User: Which surface does my nanobody cover on this DUF6471 domain-containing protein from Comamonadaceae?

Target: MRTRDSDFYAKHAKALVKDIREQKEVSYKELARKLEPENAHDGDVDVQMLINRVNKGKFSFAFALELLAALGVKSIDIPVPPQKRPKP

Starting nanobody: QVQLQESGGGLVQPGGSLRLSCAASGLTFRVNSMSWYRQAPGKERELVATTYSSSGITQYADSVKGRFTISRDNAKNTVSLQMNSLKPEDTAVYYCNLMALLSSSLTNYWGQGTQVTVSS

This is the structural model for those sequences.
């Protein structure tokens, strides 16, 4: 399903994952290995497939959780600004 | 303690310009993104513009594309929003937002907001 702002949020999601990967100094090969437990050390993990999925930014919430967990992220705040209004 | 302070809001006539600035203090960590949001009376808050640290990618709401420019100065931990060709519809409280990974937590920090009023 494509929503009104889906392209905007797809770019947001990919930039967030890419920022965290760079900050943690985790290569895409290492990230792919963490996501593929049986074959992480044996050779050509499909690194390009992982890169493409991240760059598309329209990955599932389940996949987003896997990415964040593999990158060592344990919690996120939802970016909702506080509502400023005078109380009566 | 991290604090965000917006400045540069005010009253301006349609077609005019303003430059908002947001200074972050108390930072001891790498910033992932800095953003501007706005909220008009009786409306939901909306994202106006975002800049990301890893790529320098910027994104804008469709309603402001071509008129607003976000920029950041990493050395001073500041983000700015240059607002040109202002319209009455841009009237809102503008909020600075900073997102950072602190230890293992993605955390948002918010400023208190600065009022922008566009009226003839």
């Amino acid at each position: 399903m494509r929503t009104r702002d889906s392209d905007f949020y797809a770019k947001h999601a990919k930039a967030l994952v890419k920022d965290i990967r760079e900050q943690k100094e985790v290569s895409y090969k290492e990230l792919a290995r963490k996501l593929e437990p049986e074959n992480a050390h044996d050779g050509d993990v499909d690194v390009q497939m992982l890169i493409n999925r991240v760059n598309k930014g329209k990955f599932s919430f389940a996949f987003a959780l896997e990415l964040l967990a593999a990158l060592g992220v344990k919690s996120i705040d939802i970016p909702v600004p506080p509502q400023k209004r005078p109380k009566p | 303690q991290v604090q965000l302070q917006e400045s540069g809001g005010g009253l301006v006539q349609p077609g005019g310009s303003l430059r908002l600035s947001c200074a972050a203090s108390g930072l001891t960590f790498r910033v992932n993104s800095m953003s501007w949001y706005r909220q008009a009376p009786g409306k939901e808050r909306e994202l106006v513009a975002t800049t990301y640290s890893s790529s320098g990618i910027t994104q804008y709401a469709d309603s402001v594309k071509g008129r607003f420019t976000i920029s950041r100065d990493n050395a001073k931990n500041t983000v700015s929003l240059q607002m040109n060709s202002l319209k009455p519809e841009d009237t809102a409280v503008y909020y600075c937002n900073l997102m950072a990974l602190l230890s293992s937590s993605l955390t948002n920090y918010w400023g208190q907001g600065t009022q922008v009023t566009v009226s003839s």

Expert: It covers a helical face, from target F8 to K24, and a loop stretch from G72 to P82. The binder's CDR1 and CDR2 meet the helix, while CDR3 follows the loop and sets L106 between the two. Numbering runs sequentially along each chain, not by an antibody scheme. Every structure and binding effect here is computed, not measured.

User: What would you expect R30K+Y52E+S53A+S105G to do to the strength of binding?

Expert: Probably weaken it. In the parent, R30 leans on target Q23, Y52 touches target A15 and hydrogen-bonds to H12, S53 grazes target D19, and S105 bonds to target S75. The mutant has no reliable pose, so no single swap can be blamed.

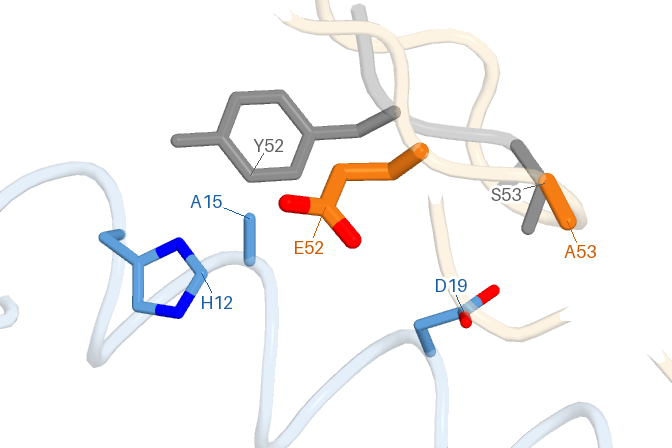
Y52E+S53A, with old side chains gray, new ones orange, and target H12, A15 and D19 blue. Throughout, dashed lines are the polar contacts of just the one model drawn; the discussion ignores those that don't recur across predictions.

User: If S104G were made, would it lose grip on the target?

Expert: No, its predicted grip stays about the same, and the parent stands. Glycine gives up serine's hydrogen bond to target G72 but keeps the backbone bonds to K74 and S75, suggesting that the side chain is dispensable.

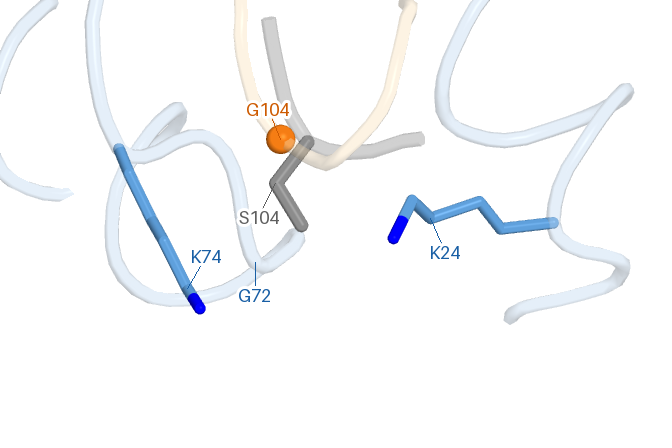
S104G beside target K24, G72 and K74.

User: What consequence does L106R have for binding?

Expert: Predicted binding becomes weaker. Leucine nestles among target L16, I20, V73 and I76, its backbone paired with S75 and D77. The mutant cannot be placed confidently, plausibly because burying a charge in that greasy patch is costly.

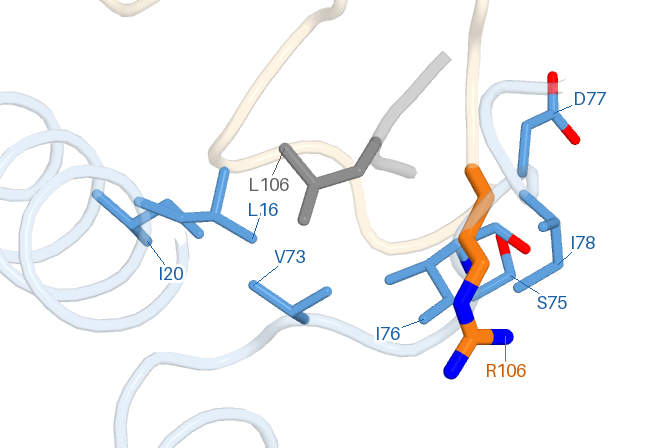
L106R laid onto the parent's pose, among target L16, I20, V73 and I76.

User: Does R30N+S53N make the association less stable?

Expert: No, modelled stability is about the same, and neither swap is kept. N30 touches target Q23 as arginine does. N53 gains a backbone hydrogen bond to target D19, while binder W110 loses contact with target P81.

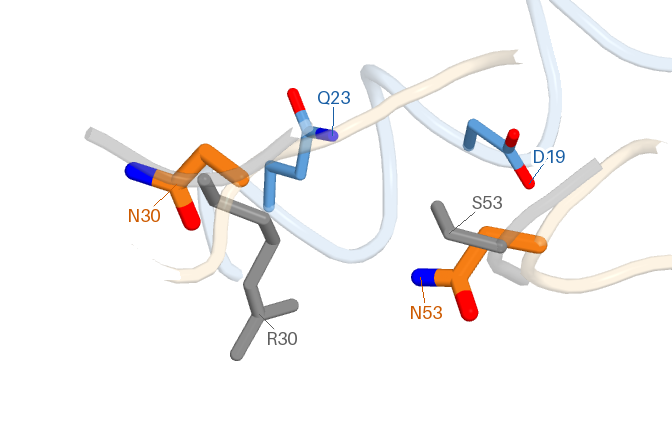
R30N+S53N with target D19 and Q23.

User: Is Y52F+S104P+L106G+T107E likely to harm binding?

Expert: Yes, it is predicted to be harmful, and no dependable pose emerges. Binder 52 loses its hydroxyl near target H12, and 106 loses its hydrophobic side chain. Proline constrains the backbone paired with target K74 and S75, while E107 puts an acid near target D77. Any of these could contribute.

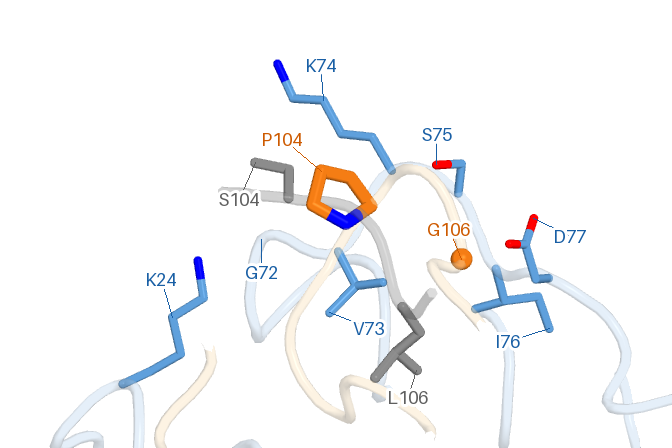
L106G+S104P laid onto the parent's pose, with target K24 and G72 through D77.

User: In what direction, if any, would S54D+S104G move binding?

Expert: Downward, by prediction, with no trustworthy pose. The parent's S54 hydrogen-bonds to target D19. Since S104G alone changes little, suspicion falls on aspartate, which would set one negative charge against another.

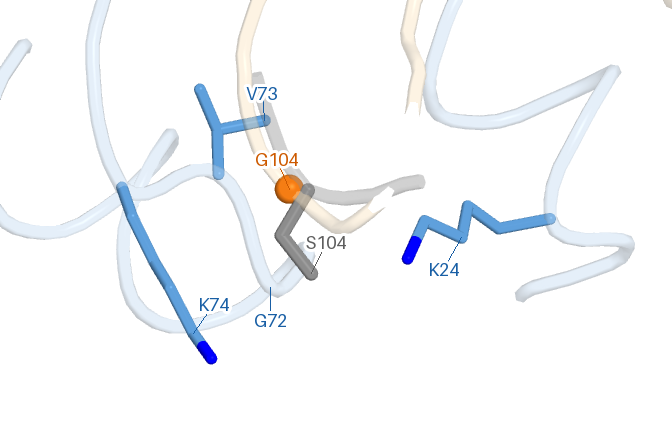
S104G with target K24, G72, V73 and K74.

User: What would you expect from L101P?

Expert: Weaker predicted binding. Leucine rests against target Q23 and K24, and its backbone hydrogen-bonds to Q23. Proline lacks an amide hydrogen and could reshape CDR3, though the mutant's placement is too uncertain to confirm this.

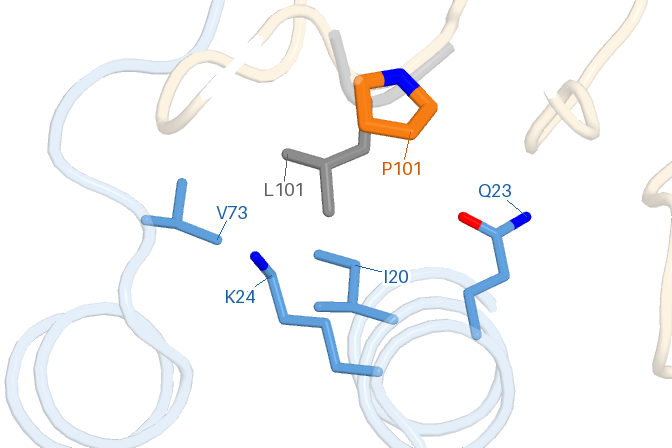
L101P near target I20, Q23, K24 and V73.

User: Would R30K+N32S+Y52Q+L106V lose grip?

Expert: No, its computed grip is about the same, so the starting design remains the parent. K30 only skims target E22 and Q23, S32 retains contact with target D19, and Q52 loses the bond to target H12. V106 no longer reaches target V73, but keeps L16, I20, I76 and the backbone pairing. A smaller hydrophobic residue seems tolerable in this company.

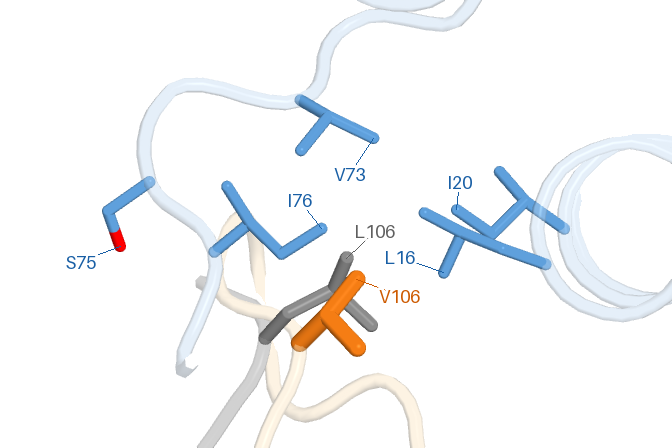
L106V among target L16, I20, V73, S75 and I76.

User: What consequence does S54Y have?

Expert: Predicted binding becomes stronger, and this mutant becomes the parent. Tyrosine loses serine's side-chain hydrogen bond to target D19, keeps the backbone one, and extends to Q23, which binder R30 and L101 stop leaning on. Binder S55 also gains a backbone bond to target D19. The ring may help by covering more of the helix.

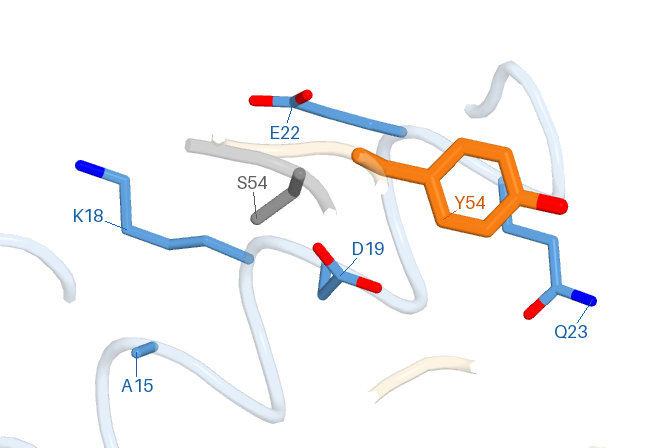
S54Y with target A15, K18, D19, E22 and Q23.

User: Does L106F make the association less stable?

Expert: Yes, the modelled association is less stable, so leucine stays. Phenylalanine still meets target L16, I20 and I76, but the backbone bonds to S75 and D77 disappear. Binder N108 also loses its backbone bond to target D77 and its contact with P79. The bulkier ring may push CDR3 away from the loop.

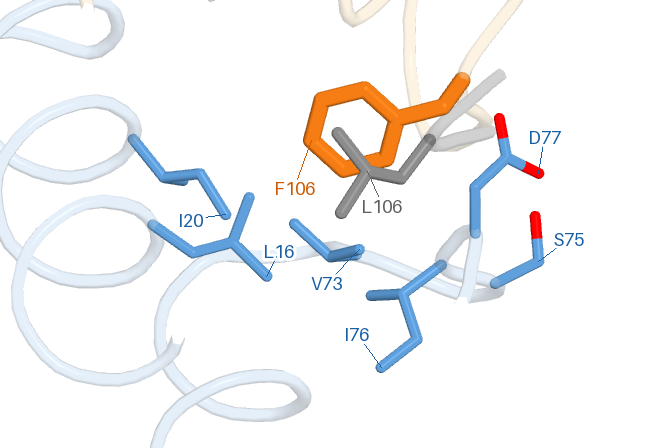
L106F with target L16, I20, S75, I76 and D77.

User: Is L106Q likely to be harmful?

Expert: Yes, predicted binding is far weaker. Leucine's seat against target L16, I20 and I76 gives way to no convincing pose. Glutamine is similar in size, so polarity is the likelier problem: those hydrocarbon side chains offer its amide no partners.

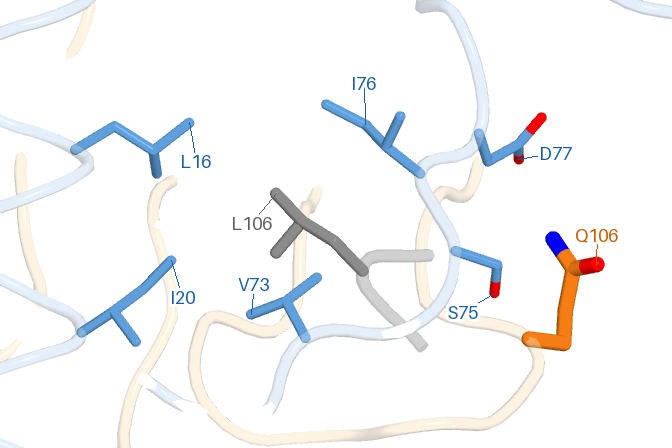
L106Q laid onto the parent's pose, among target L16, I20, V73 and I76.

User: In what direction would Y52W+S53F move binding?

Expert: Upward, in the prediction, and both swaps carry forward. Tryptophan covers target H12, A15, L16 and D19, as the parent's tyrosine does, but without the hydrogen bond to H12. F53, like serine, only brushes target D19. The broader ring at 52 may fit more snugly, but the contacts neither explain the gain nor separate the swaps.

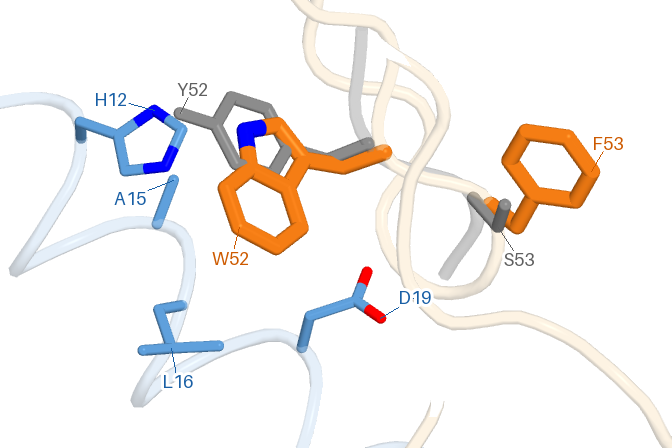
Y52W+S53F with target H12, A15, L16 and D19.

User: What would you expect Y54E+N108P to do?

Expert: I would expect it to weaken binding greatly. In the parent, Y54 lies on target D19 and Q23, while N108 hydrogen-bonds with target D77 and touches P79. The mutant has no credible pose. Glutamate could be repelled by target D19, and proline could disrupt the bonds to the loop.

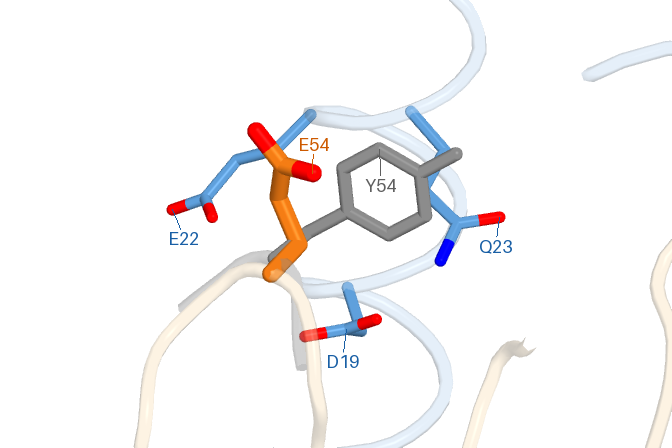
Y54E near target D19, E22 and Q23.

User: Would W52Q+Y54V+S55H+L106H lose grip?

Expert: Yes, its predicted grip loosens greatly, and it docks differently. Q52 moves to target F8, V54 leaves target D19 and Q23, and H106 abandons the hydrophobic patch for target V80. H55 bonds to target D19 and gains H12, A15 and L16, but these contacts apparently cannot replace those lost.

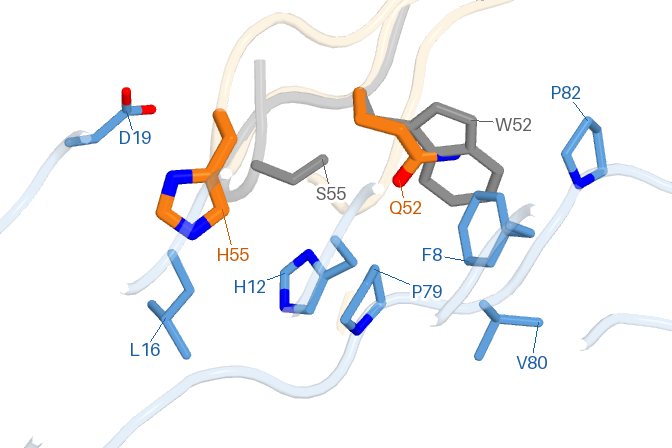
W52Q+S55H, with the parent laid onto the new pose, near target F8, H12, L16 and D19.

User: What consequence does R30K+N32M+S105Y+L106F have?

Expert: Computed binding becomes stronger, making this the parent. K30 grazes target Q23 and E25, where arginine has no steady contact. M32 trades hydrogen bonds to target D19 and Q23 for packing across D19, I20 and Q23. Y105 exchanges a bond to target S75 for contact with K74 and S75.

F106 meets target L16, I20 and I76, again without the backbone pairing. Although L106F alone is unfavorable in an earlier parent, here the pose shifts, bringing binder Y54 to target E22 and binder E46 to target P82. The new setting may accommodate the ring, or the other swaps may outweigh its cost.

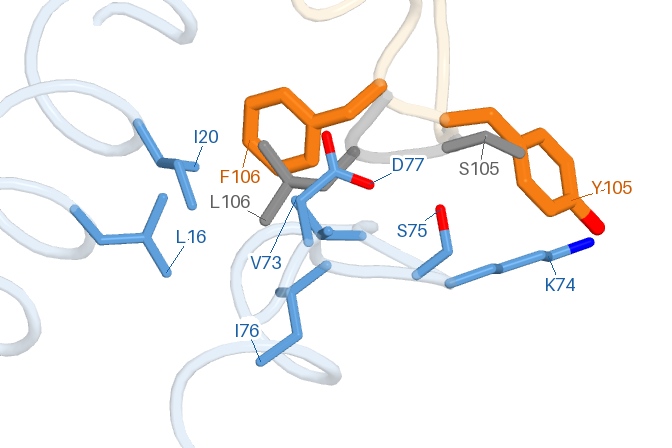
L106F+S105Y with target L16, I20, K74, S75 and I76.

User: Does L101T+F106N make the association less stable?

Expert: Yes, far less stable in the prediction. T101 keeps the backbone bond to target Q23 but loses I20 and V73. N106 holds target I76 but loses L16 and I20. Binder K30 and S104 gain backbone hydrogen bonds, which seem a poor substitute for hydrophobic contact.

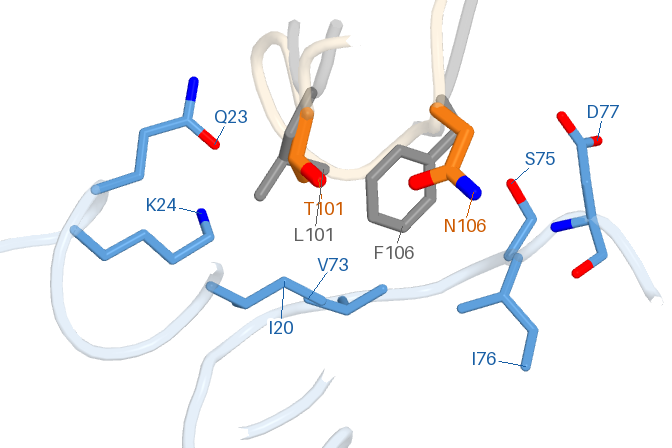
F106N+L101T with target I20, Q23, V73 and I76.

User: Is F106Y likely to be harmful?

Expert: Yes, it is predicted to be very harmful. Tyrosine retains target L16, I20 and I76 and adds D77, so the contacts alone do not explain the drop. Its hydroxyl may be shielded from water without finding a hydrogen-bond partner.

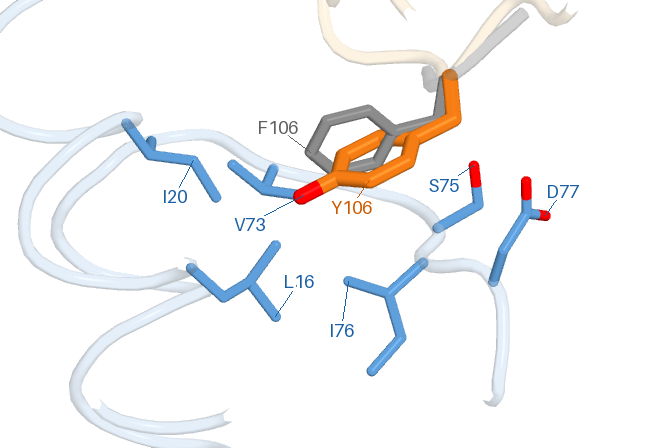
F106Y with target L16, I20, I76 and D77.

User: Which design is best overall?

Expert: The one carrying R30K+N32M+Y52W+S53F+S54Y+S105Y+L106F. Its predicted binding is far better than the starting design's, with moderate confidence in the interface.

Final nanobody: QVQLQESGGGLVQPGGSLRLSCAASGLTFKVMSMSWYRQAPGKERELVATTWFYSGITQYADSVKGRFTISRDNAKNTVSLQMNSLKPEDTAVYYCNLMALLSSYFTNYWGQGTQVTVSS

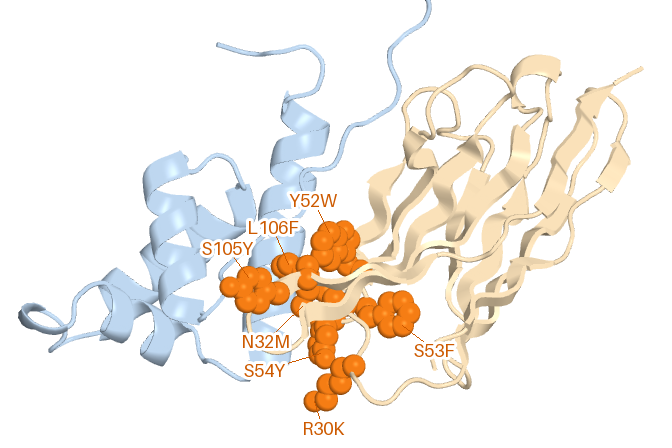
The final complex, with the target pale blue, the binder pale orange, and changed side chains as orange spheres.

User: What does this target want from a binder?

Expert: The predictions favor a nonpolar side chain at binder 106, against target L16, I20 and I76. Leucine suits it, while valine and phenylalanine hold up alongside other swaps. Binder L101 and M32 extend that cover around target I20.

Along the helix, they favor tyrosine at binder 54, the only swap that helps on its own, with CDR2 backbone bonds to target D19. Binder W52, over target H12 and A15, is favored jointly with F53. Along the loop, binder 104 appears to need mainly its backbone, while Y105 covers target K74 and S75, and N108 bonds to target D77.

They disfavor charged or polar groups at binder 106, even tyrosine's hydroxyl, and proline at 101. Acids at binder 54, facing target D19, also look worth avoiding, although that evidence comes only from combined swaps.